Scientist: A valine on one of the target's helices stands out, ringed by side chains from our 73-residue minibinder. The target is a Streptomyces anti-sigma factor antagonist, or possibly one domain of it.

Target sequence: MTTHEGVPVVRLHGDLDEENVHDLDRLLAAAAAEGSTRTVVDLSRAHFVDSSVLHALLDAHAAHERAGAVLVLAGPLHVPVRRLFEVTGTAPAFRMADSLEAAITW

Starting binder: SIFLKKMGLSEKQQRKVSKILKELLRNLENNPEIAKKKLKELEEIFKTLNEEQKKKFEVFLEKVRKVVKEAEQ

The predicted pose of the binder on its target:
């Protein structure tokens, strides 16, 4: 987790699945606890995300909403990641930005 | 996963569908015959579902069909 202009940024790299979920949950909880009004999850370097990671992102979204904060997902999305959001019907649930810079200034 | 749970699938069914979907999406671009095979596996699961499960699963399945069809182009 890094901070860009006072905004916590969680960057995901490579193939992410259930083996990564525990660490992701911890990072997103830490980001929510910082009292920031915004957290960015940068998906632009994630080549694959499975349904367990998707579940973790949905949980983090709900946790941020309850805290009066926002979670923003930053693209551009690799095709397998975009397709996961499409087939699950979950894309409309998230705030999606076309770049990390756009997500930070949301 | 939550979206599968809302379809009324058992935990075993949810794990099976999640695994099939993972393999399908992983193979979409480079191995379309594998992706088509995984789609057929989802079609077989669909046939085993009750009417309430079928109604919700069909929405998901139609999106998967579309994604596989688009990848063939």
């Amino acid at each position: 987790m890094t901070t860009h202009e006072g905004v916590p940024v969680v960057r995901l790299h490579g193939d992410l699945d259930e083996e990564n979920v525990h660490d992701l949950d911890r990072l997103l909880a830490a980001a929510a606890a910082e009292g920031s009004t915004r957290t960015v999850v940068d998906l632009s370097r994630a080549h694959f995300v499975d349904s367990s990671v998707l579940h973790a992102l949905l949980d983090a979204h709900a946790a941020h909403e309850r805290a009066g904060a926002v979670l923003v997902l930053a693209g551009p999305l690799h095709v397998p990641v975009r397709r996961l959001f499409e087939v699950t019907g979950t894309a409309p649930a998230f705030r999606m930005a076309d770049s990390l810079e756009a997500a930070i200034t949301w | 996963s939550i979206f599968l749970k809302k379809m009324g699938l058992s935990e075993k069914q949810q794990r099976k569908v999640s695994k099939i979907l993972k393999e399908l999406l992983r193979n979409l671009e480079n191995n379309p015959e594998i992706a088509k095979k995984k789609l057929k596996e989802l079609e077989e699961i669909f046939k085993t579902l009750n009417e309430e499960q079928k109604k919700k699963f069909e929405v998901f399945l139609e999106k998967v069909r579309k994604v596989v069809k688009e990848a063939e182009q």

Colleague: That is the target's V87. All structures and effects here are computed rather than measured, with each outcome resting on a model's assessment of the predicted interface. Each variant is compared with its parent, the best design so far.

Scientist: What does F60→V do, in the binder's fourth helix?

Colleague: It is predicted to impair binding. F60 rests against the target's V87, which the shorter valine hardly reaches, so lost hydrophobic packing is a likely cause. Binder F3 gains contact with target S51, but binder S18 loses its hydrogen bond there.

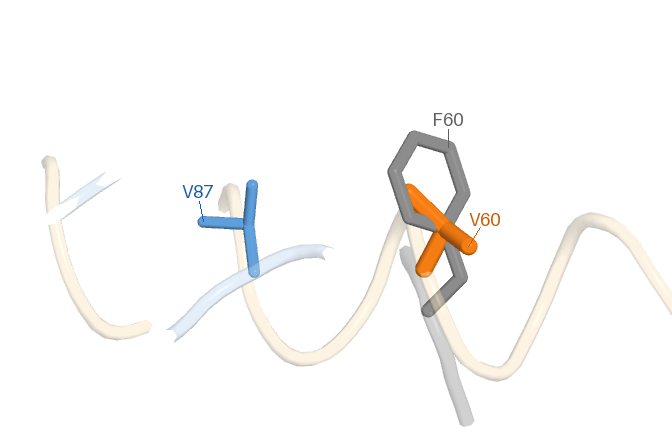
F60→V beside target V87, with the old side chain gray, the new one orange and target residues blue. Here and below, any dashes link polar atoms that lie close in one sampled model; only those that persist from model to model count as bonds in the text.

Scientist: And F3→M, L25→M, L28→I and E29→L together?

Colleague: That set is computed to be unfavorable. M3 still meets target T88, while M25 adds target R83 and L29 adds target P80. However, I28 lets go of R83, and the binder's L21 and F60 come away from V87. No single substitution can be blamed.

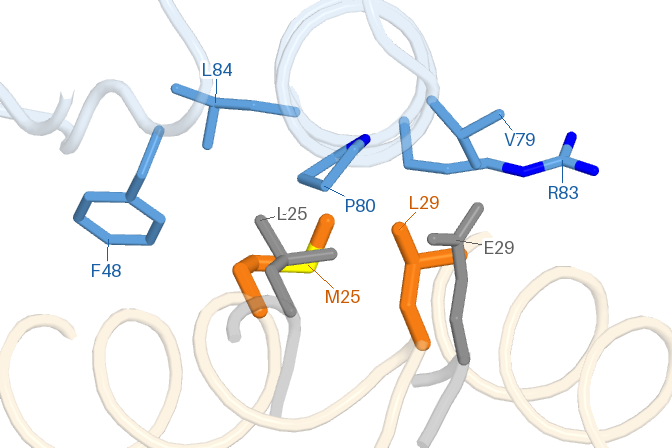
L25→M and E29→L with target F48, V79, P80, R83 and L84.

Scientist: What about K63→N in helix 4?

Colleague: Predicted binding is about the same, so the parent stays. Asparagine keeps the lysine's contact with target V87 and adds a hydrogen bond to its backbone. That bond may only repay the cost of taking polar groups out of water.

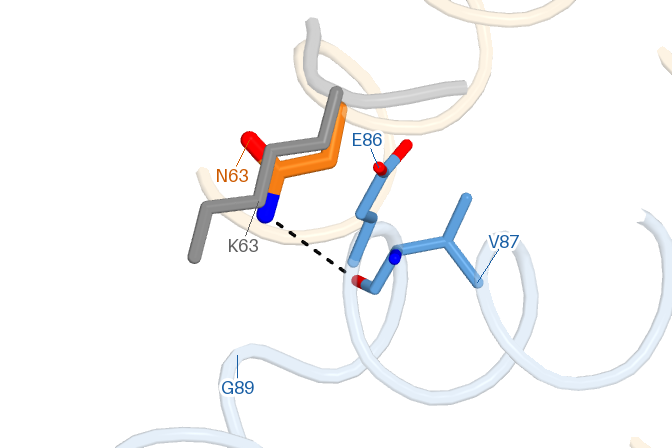
K63→N near target E86, V87 and G89.

Scientist: And I2→N, in the binder's opening loop?

Colleague: This substitution is predicted to improve binding, and the variant becomes the parent. Both side chains lie against the target's H55, so the contacts don't explain the gain.

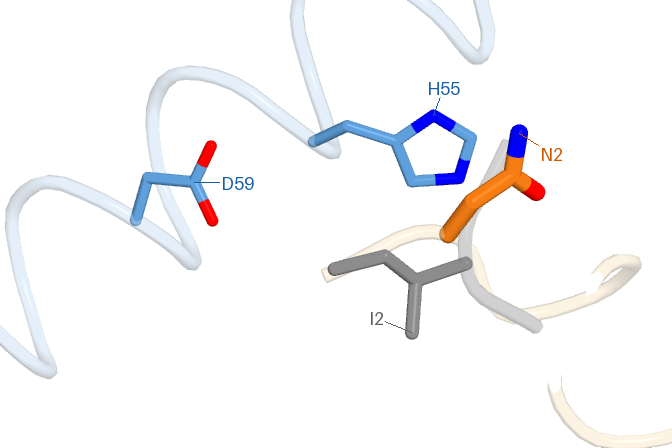
I2→N with target H55 and D59.

Scientist: Suppose L4→F and K6→F in helix 1 are combined with F60→V and K63→N.

Colleague: The combination is computed to be favorable, and all four carry forward. Positions 4 and 6 have no stable contact beforehand; now F4 meets target S51 and F6 meets target H55. Binder N2 shifts from H55 to target S51 and S52, and binder F3 forms a backbone-to-backbone hydrogen bond with S51. N63 bonds to the backbone of target V87, which V60 only grazes. The binder gives up S18's hydrogen bond and K22's salt bridge to target D17.

Since neither helix 4 substitution helps alone in the starting design, the gain plausibly comes from the phenylalanines reseating helix 1, though neither is isolated.

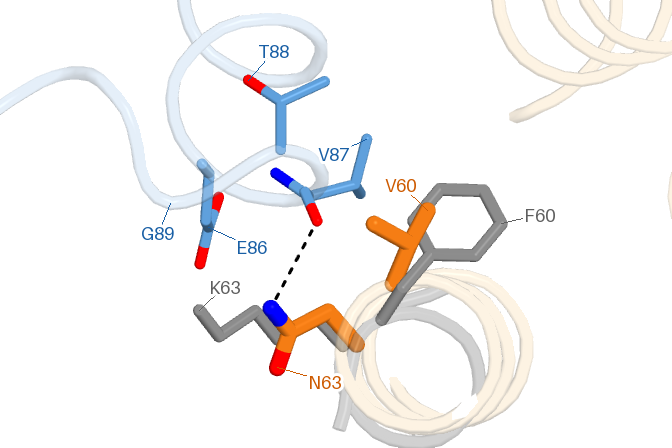
K63→N and F60→V with target E86, V87, T88 and G89.

Scientist: How does F3→L with V60→Y fare?

Colleague: It is predicted to impair binding severely. The parent's F3 lies among target S51, L54, L58, T88 and T90, whereas leucine keeps only T88 and lacks the backbone bond. Binder N2 and F4 also leave S51, suggesting that the whole N-terminal segment loosens. Y60, despite its size, only brushes target V87.

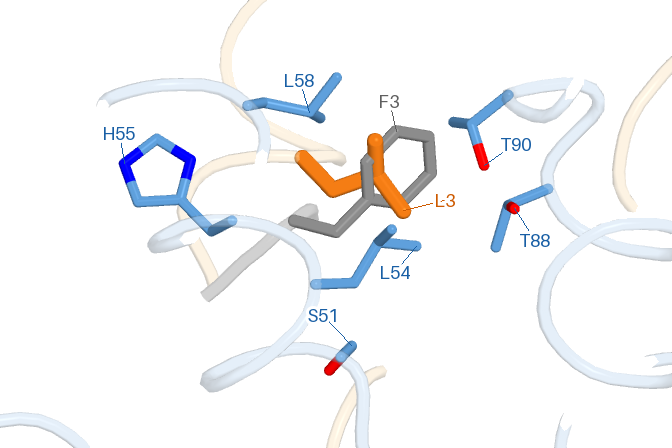
F3→L among target S51, L54, H55, L58, T88 and T90.

Scientist: What of N2→S, R26→N, V60→W and N63→M?

Colleague: They are computed to be strongly unfavorable, and the binder can no longer be placed reliably. In the parent, R26 pairs with target D15 and N63 bonds to target V87's backbone. The replacement side chains lack that charge and that hydrogen-bonding group, which may matter, but the new contacts are unknown.

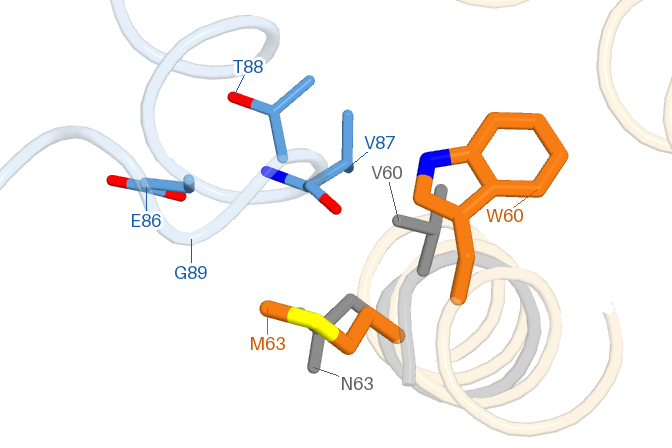
N63→M and V60→W near target E86, V87, T88 and G89.

Scientist: Take S1→H, S18→Y, V60→I and V67→D.

Colleague: That variant is predicted to impair binding greatly, despite new contacts. H1 makes a backbone hydrogen bond with target H55, Y18 leans on target D50 and S51, and D67 trades valine's packing for a salt bridge to target R83. I60 remains marginal. Meanwhile, binder N2 loses its contacts and F3 its backbone bond, perhaps because tyrosine crowds them around S51.

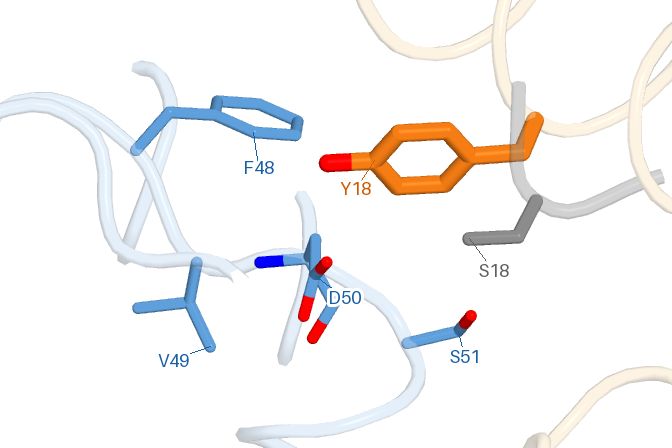
S18→Y beside target F48, V49, D50 and S51.

Scientist: And F4→N with L25→D?

Colleague: The pair is computed to be highly unfavorable, leaving no trustworthy bound arrangement. The parent's L25, in helix 2, sits against target F48, R83 and L84. Burying a carboxylate on that largely greasy patch is probably costly, though removing F4's ring from target S51 could contribute.

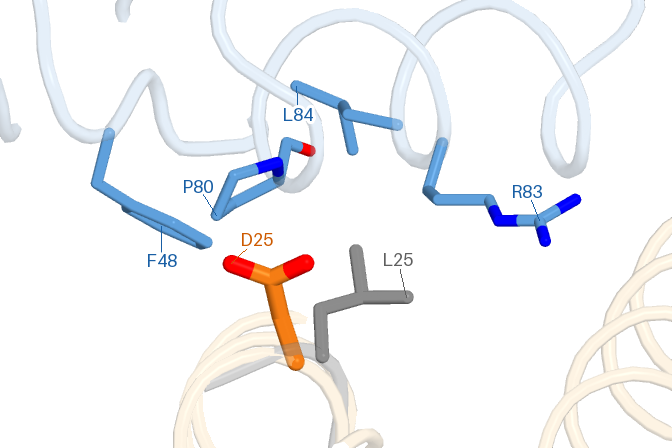
L25→D, with the variant laid onto the parent's pose, near target F48, P80, R83 and L84.

Scientist: What if N2→E and K56→V accompany the reversions V60→F and N63→K?

Colleague: Together they are predicted to impair binding sharply. F60 regains its packing against target V87, K63 lacks the backbone bond, and position 56 stays off the interface. E2 moves to hydrogen-bond with target H55, while binder F3 loses target S51 and L54. That disturbance may outweigh the polar contacts recovered by binder S18 and K22.

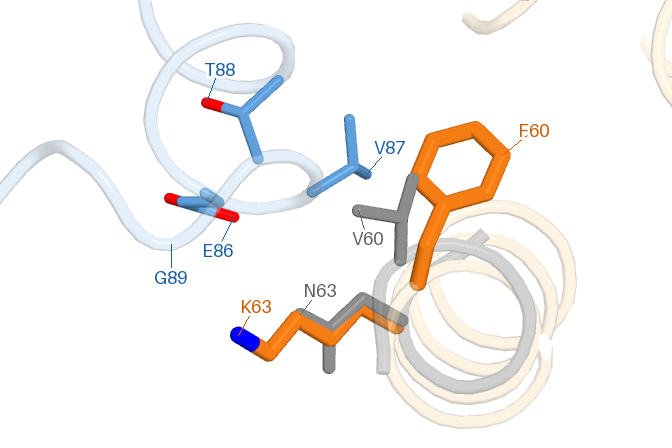
N63→K and V60→F with target E86, V87, T88 and G89.

Scientist: How about S18→N, L25→Y, E29→M and N63→M?

Colleague: These are computed to be very unfavorable, and the binder's placement becomes uncertain. The parent's S18 and E29 scarcely engage the target, so the likelier causes are tyrosine's bulk in L25's site or the loss of N63's hydrogen bond.

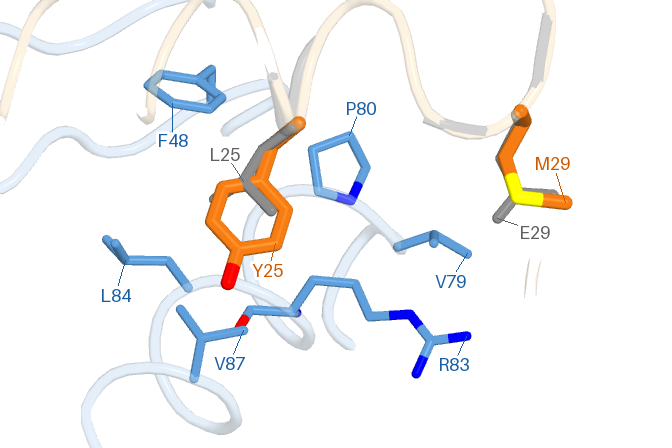
L25→Y and E29→M, with the variant laid onto the parent's pose, near target F48, V79, P80, R83, L84 and V87.

Scientist: What does F3→L do by itself?

Colleague: Alone, it is predicted to impair binding. Leucine again holds only target T88 and loses the backbone bond to target S51, although binder N2 gains a hydrogen bond there. The aromatic ring seems to fill this site as leucine cannot. The loss is milder than with V60→Y included, suggesting that the tyrosine adds a cost in that pair.

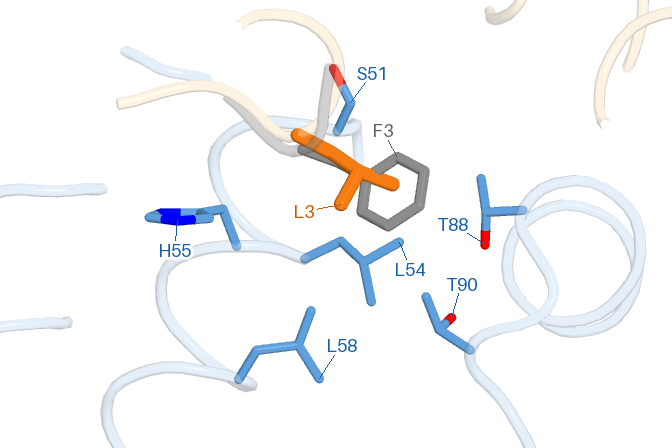
F3→L with target S51, L54, H55, L58, T88 and T90.

Scientist: And F4→Y with S18→R?

Colleague: This pair is computed to be strongly unfavorable. Y4 still touches target S51, and R18 forms a salt bridge with the target's E18. Yet binder N2's contacts and F3's backbone bond disappear, as in the variant containing S18→Y. A large residue at 18 may displace the N-terminus, though neither variant isolates that.

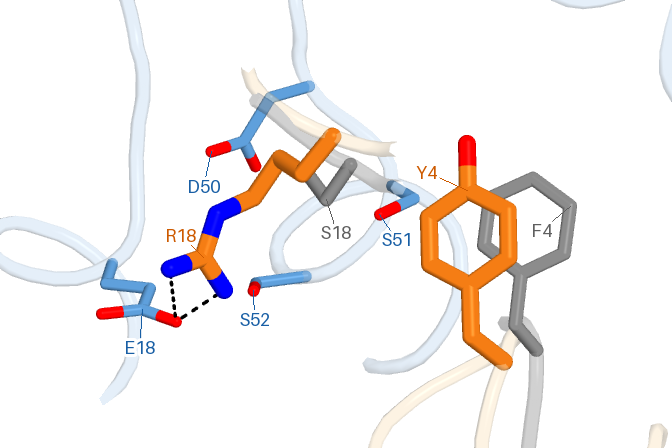
S18→R and F4→Y near target E18, D50, S51 and S52.

Scientist: What happens with F3→P?

Colleague: Proline is predicted to impair binding greatly. Position 3 loses all lasting contact, and binder N2 and F6 lose their hold on target S51, S52 and H55. Proline has neither an aromatic ring nor a backbone NH to donate, and its rigidity may reshape the segment.

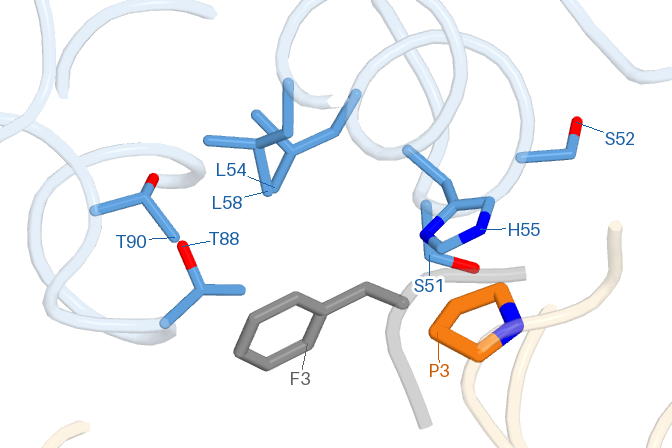
F3→P among target S51, S52, L54, H55, L58, T88 and T90.

Scientist: Consider S1→L, F6→S, E29→N and V67→D.

Colleague: The set is computed to be unfavorable. L1 picks up target H55 as S6 releases it, and N29 stays peripheral. D67 pairs with target R83 but gives up V87, while binder L28 and E70 both lose R83. The new salt bridge seems to replace existing interactions instead of adding to them.

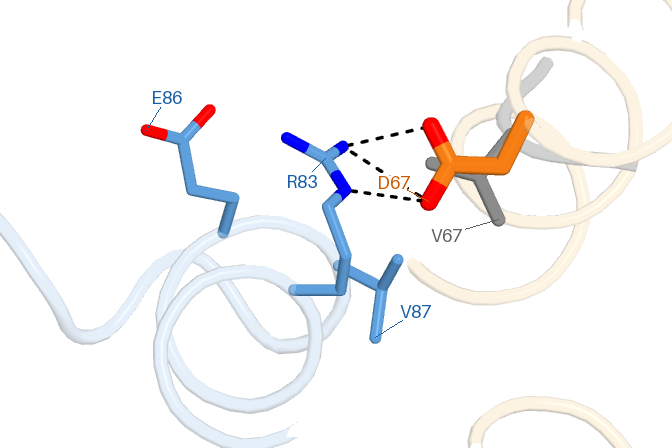
V67→D beside target R83, E86 and V87.

Scientist: What about L24→F in helix 2 with F46→E in helix 3?

Colleague: They are predicted to improve binding, and this variant becomes the parent. Neither old residue has a stable target contact; F24 just grazes V87, and E46 stays clear. Elsewhere, binder S18 regains its hydrogen bond to target S51, and binder N63 adds one to target E86's backbone. Altered packing within the binder may be responsible, but the two substitutions can't be separated.

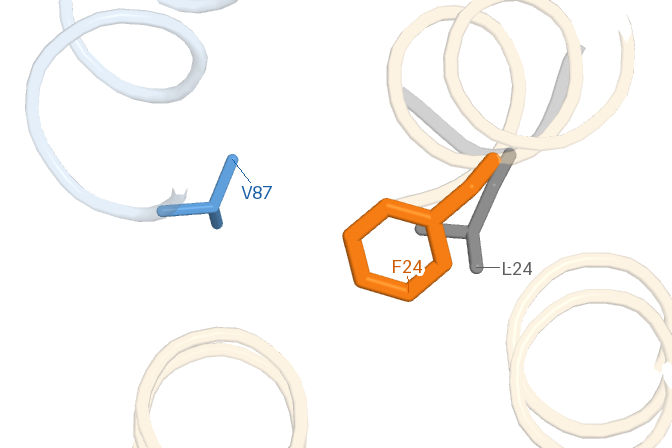
L24→F near target V87.

Scientist: And I34→E, in helix 3?

Colleague: It is computed to be roughly neutral and isn't kept. Neither side chain engages the target, which fits that result.

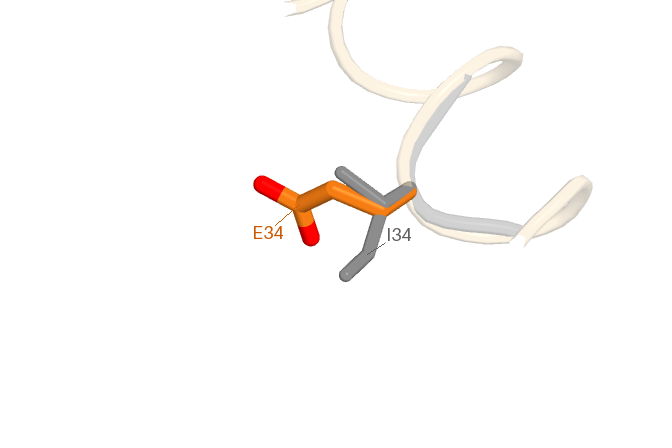
I34→E, with no target residue close enough to draw.

Scientist: How do F3→I, F4→N, K5→Y and E29→F fare?

Colleague: They are predicted to impair binding severely. I3 and N4 lose the phenylalanines' contacts, and binder N2 leaves target S51 and S52, although Y5 reaches target L54. F29 keeps target V79 but cannot make the salt bridge that this parent's E29 forms with target R83. Both regions may contribute.

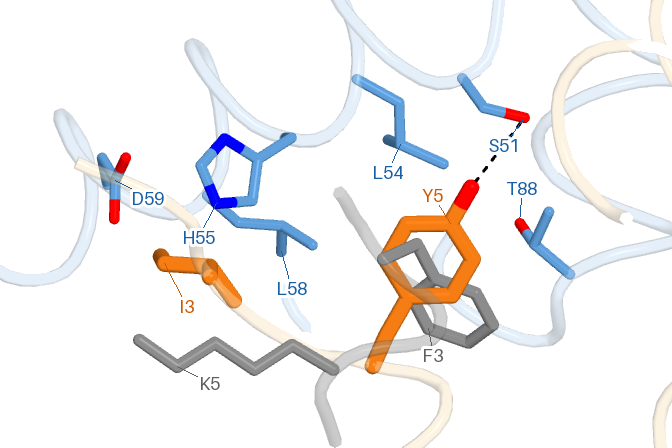
F3→I and K5→Y, with the parent laid onto the new pose, near target S51, L54, H55, L58, D59 and T88.

Scientist: Which design is best overall?

Colleague: The one carrying I2→N, L4→F, K6→F, L24→F, F46→E, F60→V and K63→N. It is predicted to bind far better than the starting design, with a confidently modelled interface.

Final binder: SNFFKFMGLSEKQQRKVSKILKEFLRNLENNPEIAKKKLKELEEIEKTLNEEQKKKFEVVLENVRKVVKEAEQ

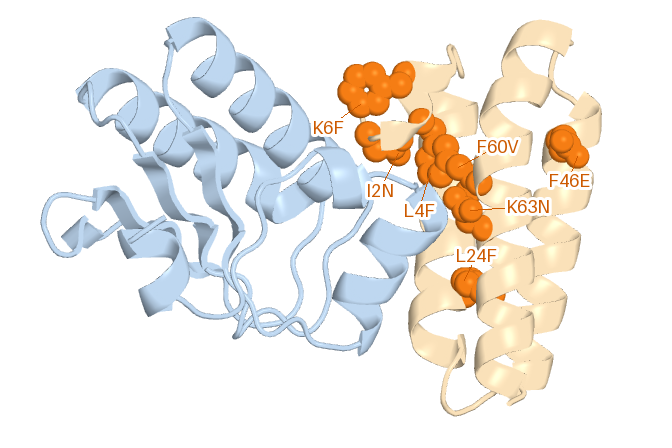
The final complex, with the target pale blue, the binder pale orange and side chains that differ from the start as orange spheres.

Scientist: So what does this target want from a binder?

Colleague: The predictions favor phenylalanine at binder position 3, lying against target L54, L58, T88 and T90, with its backbone bonded to S51. Around it they favor asparagine at 2 and, on evidence from combined substitutions, phenylalanines at 4 and 6 and a small serine at 18.

Along helix 2, the favored design places leucine at 25 against target F48, R83 and L84, with positive side chains at 22 and 26 facing target D17 and D15. Target V87 is enclosed by the binder's nonpolar L21, V64 and V67, with N63 bonding to the backbone there, while binder E29 and E70 pair with target R83. Most of those roles are read from the modelled contacts, without a separate test.

The predictions argue against leucine or proline at 3 and, less directly, against bulky residues at 18, aspartate or tyrosine at 25, and aspartate at 67. They don't reward a new salt bridge or hydrogen bond when it comes with the loss of F3's hold on target S51.